Mutating a minibinder against a YCII-related protein

A glutamate juts from a helix at this site, with a serine and an arginine close by and hydrophobic side chains around them. The target is a YCII-related domain-containing protein from Steroidobacter agaridevorans, and the binder is a 90-residue minibinder. Nothing here is measured: the structures are computed, and each mutation's effect is inferred from how the predicted interface is rated.

Target sequence: MTKTLIATTGLVTSARNEARASDCGRTVSGPTWLVVYSPGERWLEGKPLSEQPLRAHGMYMLSLYREGVLRWAGGYGDDSGGAAAFTAPNATIAQQIVERDPAVKDAIFTFVLRQWNLVDWAAVDKRSTGAPRV

Starting binder: SSEEEEEIEEEVEEMMEEFEEAFKKGASFEPIRETLKKAGLSEDELKYLEQFYKAARKEEDEEIKADARDLLFDLIRSALKKAMQAQAQQ

Predicted starting complex, target first:
């Protein structure tokens, strides 16, 4: 049962440990994009994330992870949806990656997509102020 | 125009047939990269697609490899079509 948890439960599983290893390993370089998922027309009202028909979505996310594209993904603790962070070189490719998601194609999720400019807080902490220089 | 769009789509599909054949034969990304560069893809797009191509080629799970290949070539097709449309609008 637990061996196939990622493939059967969809968006969120035991990936916390694997995500830490992935952060130290392979990542396709480029801008980071944040996708925020919300219930779509075919979302099963009143059911937790684990009972939504998200198996194909889980396999899609696994493929993105294996290719080094997916950085993080997770369902919200209240089961109302989830979010993922992934790399893509521009908005056009980022949009296409999200639109090919079976959960989006099957209207289980709708989404909002934004470029997410991650802050390096360790660097900020080392500098009292980060004013640009000419 | 509709005629200009049809010509671009035909040219794109001819290129995609060559790219898919190259992938099947185990070729490097370099010839694909040069063709995409001439068509107007940016260096950021070329770098991204090359990394994806290499990852898909190394994938040992055949089901995941097929899915990765399909996604990769959908991304290439769409980026190529957009780049060629932008060139035609100059």
């Amino acid at each position: 049962m637990t061996k196939t948890l990622i493939a059967t439960t969809g968006l969120v599983t035991s990936a916390r440990n694997e995500a830490r290893a992935s952060d130290c390993g392979r990542t396709v370089s480029g801008p980071t994009w944040l996708v925020v998922y919300s219930p779509g027309e075919r979302w099963l009202e009143g059911k937790p994330l684990s009972e939504q028909p998200l198996r194909a979505h889980g396999m899609y996310m696994l493929s993105l992870y294996r290719e080094g594209v997916l950085r993080w993904a997770g369902g919200y603790g209240d089961d109302s949806g989830g979010a993922a962070a992934f790399t893509a070189p521009n908005a056009t490719i980022a949009q296409q990656i999200v639109e090919r998601d079976p959960a989006v194609k099957d209207a289980i999720f709708t989404f909002v997509l934004r470029q997410w400019n991650l802050v390096d807080w360790a660097a900020v902490d080392k500098r009292s102020t980060g004013a640009p220089r000419v | 125009s509709s005629e200009e769009e049809e010509e671009i789509e035909e040219e794109v599909e001819e290129m995609m047939e060559e790219f898919e054949e190259a992938f099947k034969k185990g070729a490097s990304f370099e010839p694909i990269r040069e063709t995409l560069k001439k068509a107007g893809l940016s260096e950021d797009e070329l770098k991204y697609l090359e990394q994806f191509y290499k990852a898909a080629r190394k994938e040992e799970d055949e089901e995941i490899k097929a899915d990765a290949r399909d996604l990769l070539f959908d991304l290439i097709r769409s980026a190529l079509k957009k780049a060629m449309q932008a060139q035609a609008q100059q």

All mutations are in the binder. Each mutant is compared with the parent sequence, meaning the best design so far.

Q: Glu45, in binder helix 3, touches target Pro89 and hydrogen-bonds to Asn90. Ser78, in helix 4, hydrogen-bonds to target Gln96. What does Glu45Asp + Ser78Ala do to the strength of the complex?

A: It weakens it, by prediction. Asp45 keeps target Asn90 but loses Pro89, and Ala78 only rests against Gln96. Either shortened side chain could be responsible.

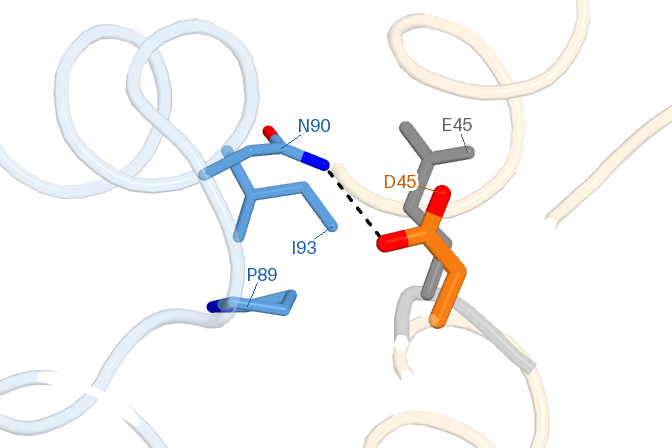
Glu45Asp near target Pro89, Asn90 and Ile93, with the old side chain gray, the new one orange and the target blue. In every panel, a dashed line is a polar contact in that particular model; the text follows the consensus of the predictions, so the two can differ.

Q: I'm tempted to drop Phe52Val, which replaces a helix 3 ring lying against target Glu67. Would that mean missing a better binder?

A: Yes, keep it; predicted binding improves, and it becomes the parent sequence. Val52 only grazes target Val28, Glu67 and Val69, but binder Leu71 now reaches target Leu64 and Glu67. Removing bulk may let helix 4 settle closer.

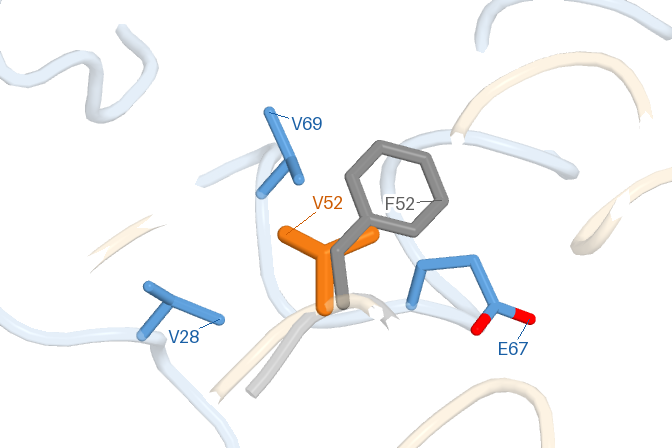
Phe52Val beside target Val28, Glu67 and Val69.

Q: In helix 4, Asp70 skims target Arg100, Asp74 forms a salt bridge with it, and Lys82 hydrogen-bonds to target Thr92. Does Asp70Tyr + Asp74Glu + Lys82Leu make the binder stick better?

A: No, predicted binding is far worse. The mutant has no reliable placement on the target, so contacts cannot explain the loss.

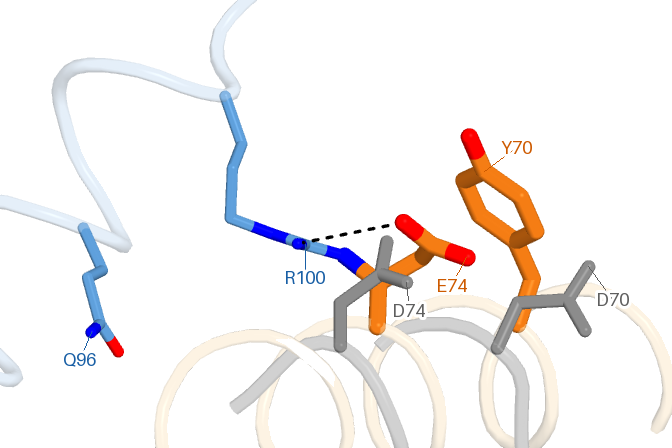
Asp74Glu and Asp70Tyr with target Gln96 and Arg100.

Q: Glu45 hydrogen-bonds to target Asn90. Does Glu45Val reduce how well the binder holds on?

A: No, the modelled hold is about the same, and the parent sequence stays. Val45 packs against target Pro89 and Ile93, which plausibly repays the lost hydrogen bond.

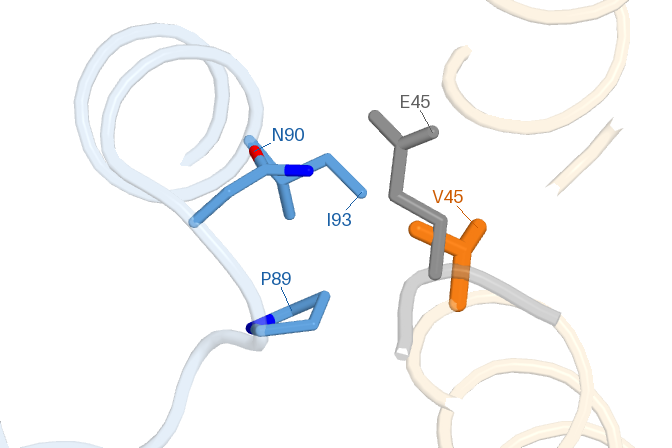
Glu45Val with target Pro89, Asn90 and Ile93.

Q: The binder's loop residue Glu59 lies near the like-charged target Glu67, while Asp74 pairs with target Arg100 and Leu75 touches target Ile97. What does Glu59Tyr + Asp74Gln + Leu75Met do to the complex?

A: It greatly weakens it in the prediction. Tyr59 hydrogen-bonds to the backbone of target Arg66 and Met75 still meets Ile97, but Gln74 touches Arg100 without a salt bridge. No single cause can be separated out.

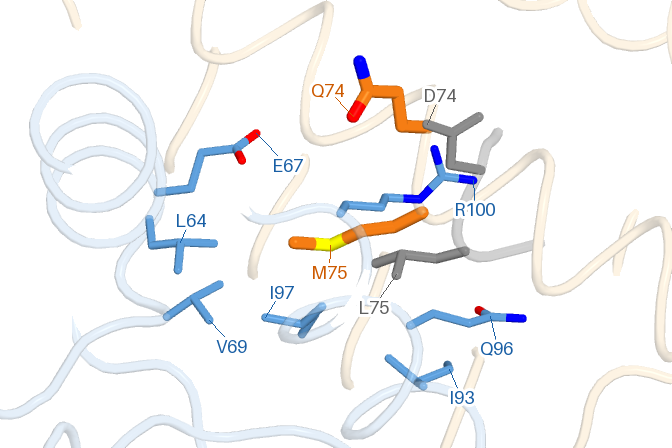
Leu75Met and Asp74Gln near target Ile93, Gln96, Ile97 and Arg100.

Q: Tyr48, in helix 3, lies across target Val28, Thr87, Ala88 and Pro89 and hydrogen-bonds to the Thr87 backbone. Gln51 hydrogen-bonds to target Ser29, and Ala68, in helix 4, touches target Glu67. Would dropping Tyr48Phe + Gln51Lys + Ala68Val mean missing a better binder?

A: No, drop it; computed binding declines steeply. The binder shifts, with Phe48 moving toward target Ile93 and Ile97, Lys51 meeting Val69, and Val68 just brushing Ser63. The lost tyrosine hydroxyl may have helped set the binder's position.

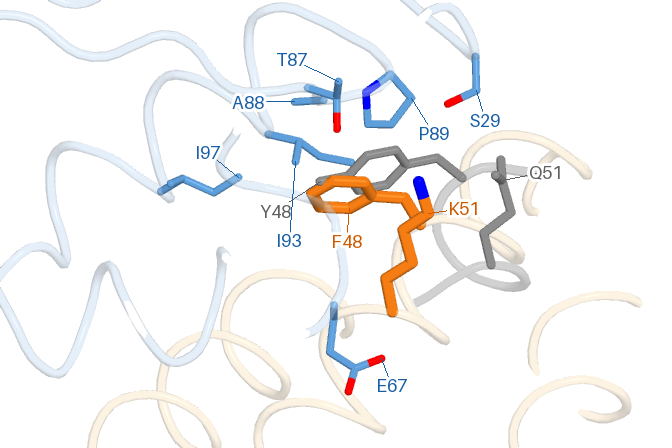
Tyr48Phe and Gln51Lys with target Ser29, Thr87, Pro89 and Ile93.

Q: Glu45 bonds to target Asn90, Ile64 in helix 4 rests on target Arg66, and Asp70 skims target Arg100. I would appreciate your view: does Glu45Gln + Ile64Thr + Asp70Glu improve binding?

A: No, it is predicted to be much worse, with no trustworthy bound arrangement. Losing the hydrophobic bulk of Ile64 is one possible cause.

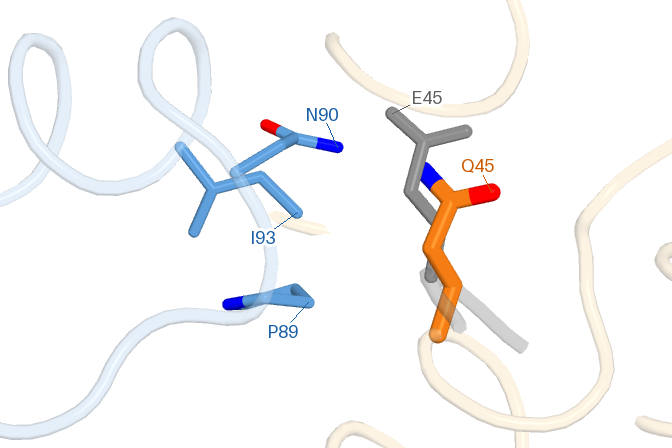
Glu45Gln near target Pro89, Asn90 and Ile93.

Q: In helix 4, Asp67 has no steady partner, and Leu71 touches target Leu64, Glu67 and Arg100. Does Asp67Leu + Leu71Met loosen the hold?

A: No, the predicted hold becomes firmer, and this is the new parent sequence. Leu67 covers target Met59 and Ser63, while Met71 reaches target Tyr60 as well as Leu64 and Arg100. Binder Glu59 also forms a salt bridge with target Arg66. Swapping an idle charge for hydrophobic contact probably helps, though the mutations share the credit.

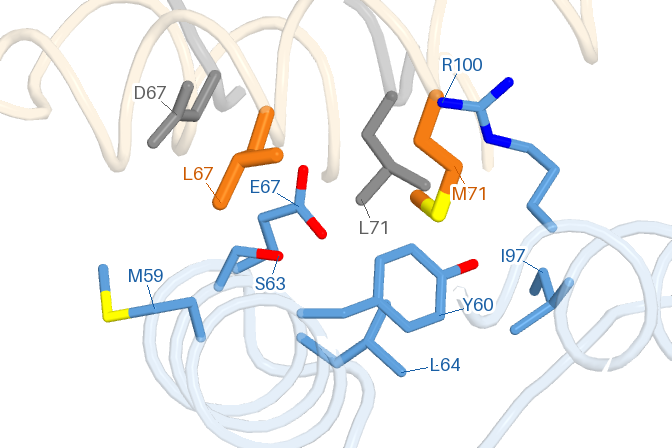
Leu71Met and Asp67Leu facing target Met59, Tyr60, Ser63, Leu64 and Arg100.

Q: Glu45 bonds to target Asn90, Glu59 pairs with target Arg66, and Ala68 touches target Glu67. What does Glu45Asp + Glu59Met + Ala68Ile do to the complex?

A: It weakens the modelled complex greatly. Each position keeps its partner, but Met59 cannot form a salt bridge, and binder Met71 loses target Tyr60. The bulkier Ile68 may be pushing the helices apart.

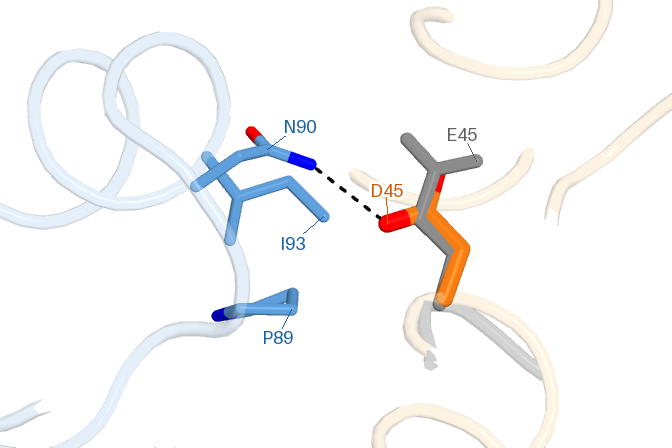
Glu45Asp beside target Pro89, Asn90 and Ile93.

Q: Glu45, Gln51 and Ser78 hydrogen-bond to target Asn90, Ser29 and Gln96, respectively. If I drop Glu45Lys + Gln51Glu + Ser78Asn, do I miss a better binder?

A: No, expected binding falls sharply. No dependable pose emerges, which leaves the cause open.

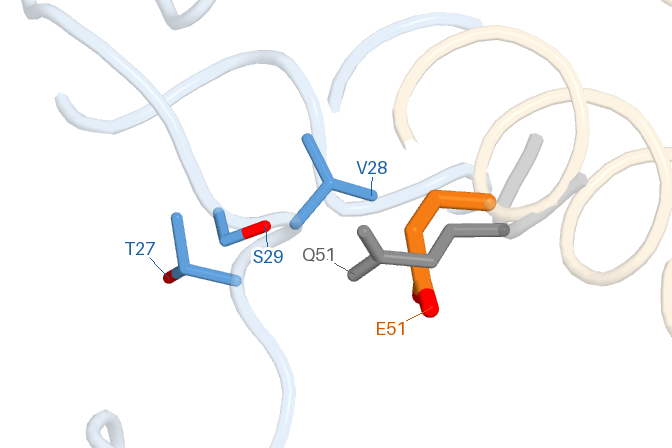
Gln51Glu laid onto the parent sequence's pose, near target Thr27, Val28 and Ser29.

Q: Tyr48 covers the patch around target Pro89. Ile64 touches target Met59, Leu62, Ser63 and Arg66, and Met71 touches target Tyr60, Leu64 and Arg100. Does Tyr48Asp + Ile64Asn + Met71Gly make the binder stick better?

A: No, predicted binding is far worse, and the binder finds no convincing placement. The mutant probably strips away too much packing surface at once, and glycine also tends to destabilize helices.

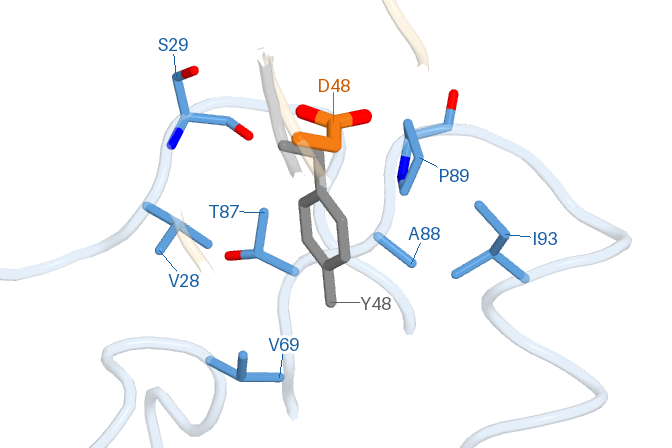
Tyr48Asp laid onto the parent sequence's pose, near target Val28, Thr87, Ala88 and Pro89.

Q: Glu45 bonds to target Asn90 and Gln51 to target Ser29, while Leu75 sits against target Ile93, Gln96 and Ile97. May I ask whether Glu45Asp + Gln51Met + Leu75Phe reduces the hold?

A: Yes, the computed hold is much reduced. Asp45 keeps its bond, but Met51 retains only packing on target Val28. Phe75 meets the same partners as leucine, yet binder Met71 loses target Tyr60, so the ring may be wedging helix 4 outward.

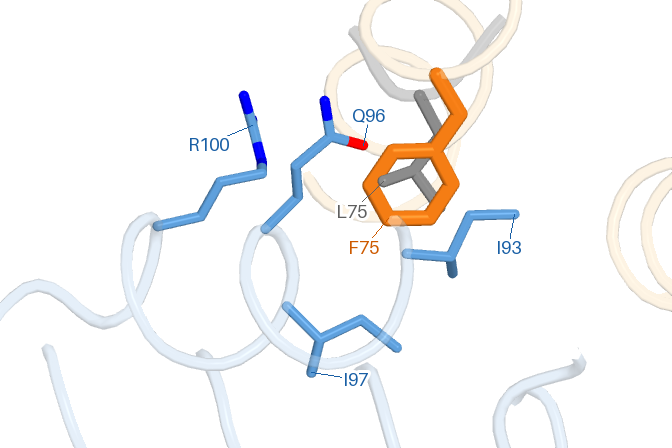
Leu75Phe against target Ile93, Gln96, Ile97 and Arg100.

Q: Val52 lightly brushes target Glu67 and Val69. What does Val52Met do to the strength of the complex?

A: It weakens it, by prediction. Met52 hardly reaches target Glu67, binder Gln51 loses its bonds to target Ser29, and binder Leu75 leaves target Ile97. As with phenylalanine, a larger side chain here seems to disturb the fit of other residues.

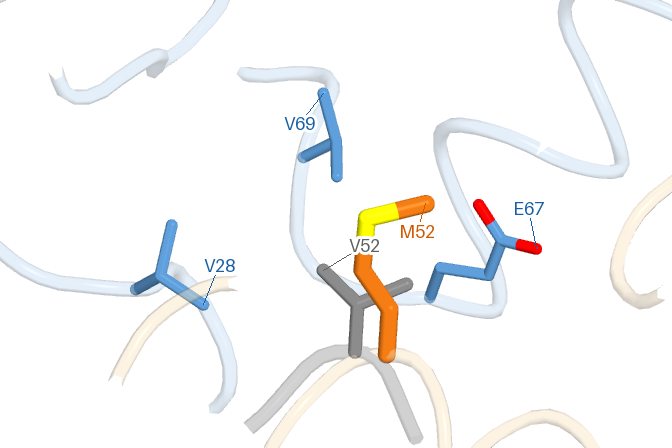
Val52Met near target Val28, Glu67 and Val69.

Q: Met71 lies among target Tyr60, Leu64 and Arg100. I'm tempted to drop Met71His; would I miss a better binder?

A: No, drop it; predicted binding declines severely. His71 makes only glancing contact with target Tyr60. Its rigid ring apparently cannot fit where the flexible methionine does.

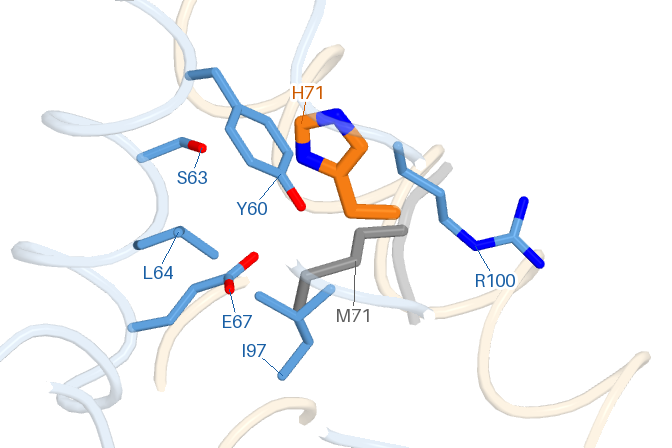
Met71His with target Tyr60, Leu64, Glu67 and Arg100.

Q: Ala68 touches target Glu67, Met71 packs against target Tyr60, Leu64 and Arg100, and Ser78 bonds to target Gln96. Does Ala68Ser + Met71Asn + Ser78Val make the binder stick better?

A: Yes, predicted binding improves, and this becomes the parent sequence. Ser68 hydrogen-bonds to target Glu67, and Val78 packs on target Gln96. Asn71 touches target Tyr60 and hydrogen-bonds to Ser63, Glu67 and Arg100. A compact amide seems able to satisfy these polar groups as histidine does not, although no mutation is tested alone.

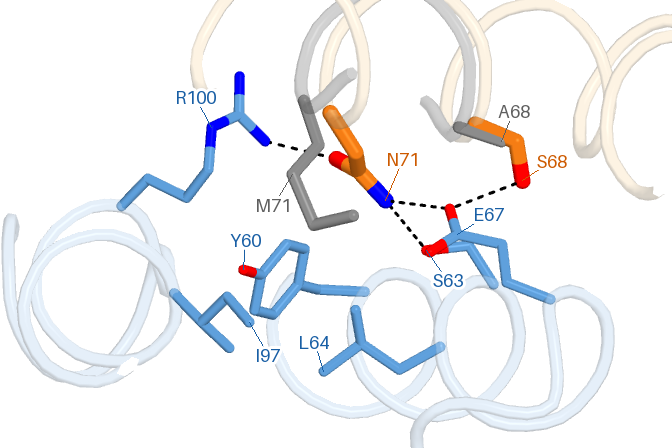
Met71Asn and Ala68Ser with target Tyr60, Ser63, Glu67 and Arg100.

Q: Val52 now rests against target Glu67. Does Val52Glu reduce the hold?

A: Yes, the modelled hold is greatly reduced. Glu52 puts a negative charge beside target Glu67, and binder Asn71 loses its bond to target Ser63. Repulsion is the likely cause, perhaps compounded by length.

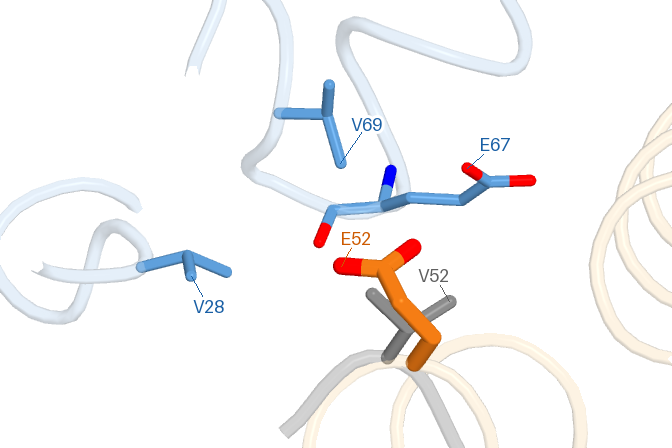
Val52Glu beside target Val28, Glu67 and Val69.

Q: Gln51 touches target Val28 and bonds to the Ser29 backbone. Asp74 bonds to target Gln96 and pairs with Arg100. What does Gln51Asp + Asp74Ser do to the complex?

A: Nothing notable in the prediction, so the parent sequence stays. Asp51 keeps only target Val28, and Ser74 hydrogen-bonds to target Arg100. Neither the Ser29 bond nor the salt bridge appears indispensable here.

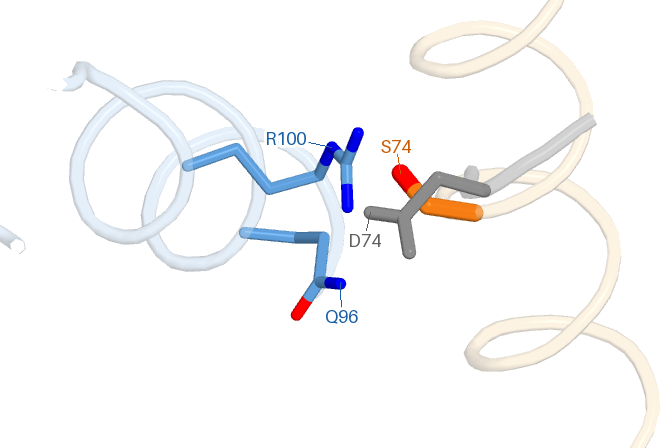
Asp74Ser near target Gln96 and Arg100.

Q: Glu45 bonds to target Asn90, and Tyr48 spans target Val28, Thr87, Ala88, Pro89 and Ile93. Would dropping Glu45Leu + Tyr48Val mean missing a better binder?

A: No, computed binding drops a long way. Leu45 packs on target Pro89 and Ile93, while Val48 retains only Pro89. Since valine at 45 makes the same contacts harmlessly, losing the tyrosine is the likelier cause.

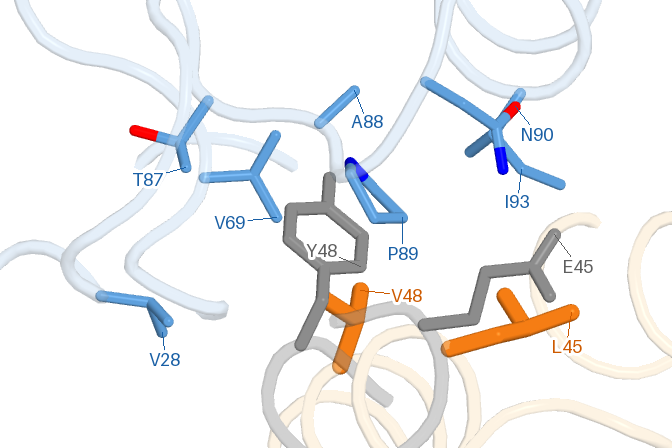
Tyr48Val and Glu45Leu with target Val28, Thr87, Pro89 and Ile93.

Q: Glu45 bonds to target Asn90. In the binder's loop, Glu59 pairs with target Arg66 and Asp61 skims it. Does Glu45Val + Glu59Asp + Asp61Glu improve binding?

A: No, predicted binding is much worse. Val45 again meets target Pro89 and Ile93, but neither new loop residue has a steady partner, and binder Glu60 takes over Arg66. Glu45Val alone is neutral in an earlier parent sequence, which points tentatively to the loop mutations.

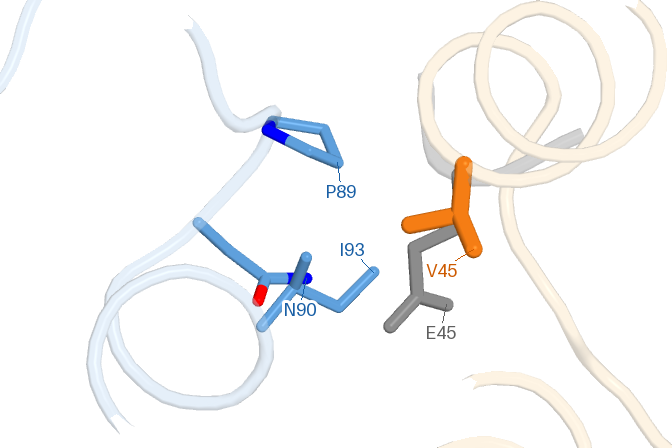
Glu45Val near target Pro89, Asn90 and Ile93.

The best design carries Phe52Val + Asp67Leu + Ala68Ser + Leu71Asn + Ser78Val relative to the start. Its predicted binding is far better, and its interface is modelled with confidence.

Final binder: SSEEEEEIEEEVEEMMEEFEEAFKKGASFEPIRETLKKAGLSEDELKYLEQVYKAARKEEDEEIKALSRDNLFDLIRVALKKAMQAQAQQ

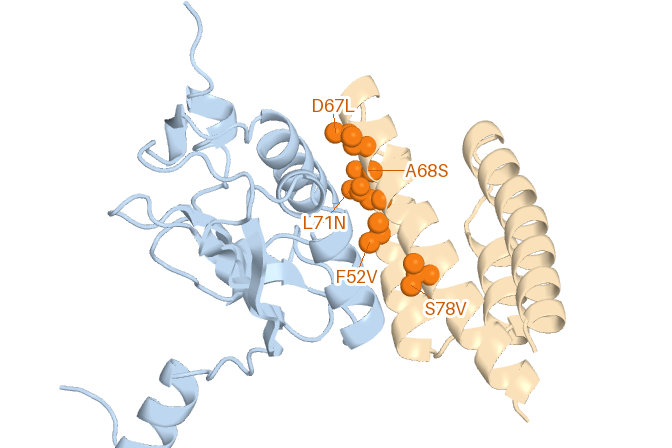
The whole final complex, with the target pale blue, the binder pale orange and the side chains that differ from the start as orange spheres.

On helix 3, the predictions favor a tyrosine at binder position 48, covering the patch around target Pro89 and bonding to the Thr87 backbone. Position 52 does best with a small, uncharged valine, while position 45 accepts either glutamate or valine.

On helix 4, they favor hydrophobic residues at binder positions 64, 67, 75 and 78, lying along the target helices that bear Met59 and Ile97. Between these, serine at 68 and asparagine at 71 suit the polar cluster of target Ser63, Glu67 and Arg100. Aspartate or serine at 74 can engage target Arg100, and the loop glutamate at 59 pairs with target Arg66.

The predictions argue against bulk or negative charge at binder position 52 and histidine at 71. Replacing Tyr48, Glu59, Ile64 or Leu75, or putting a branched side chain at 68, also looks risky, though that evidence comes only from combined mutations.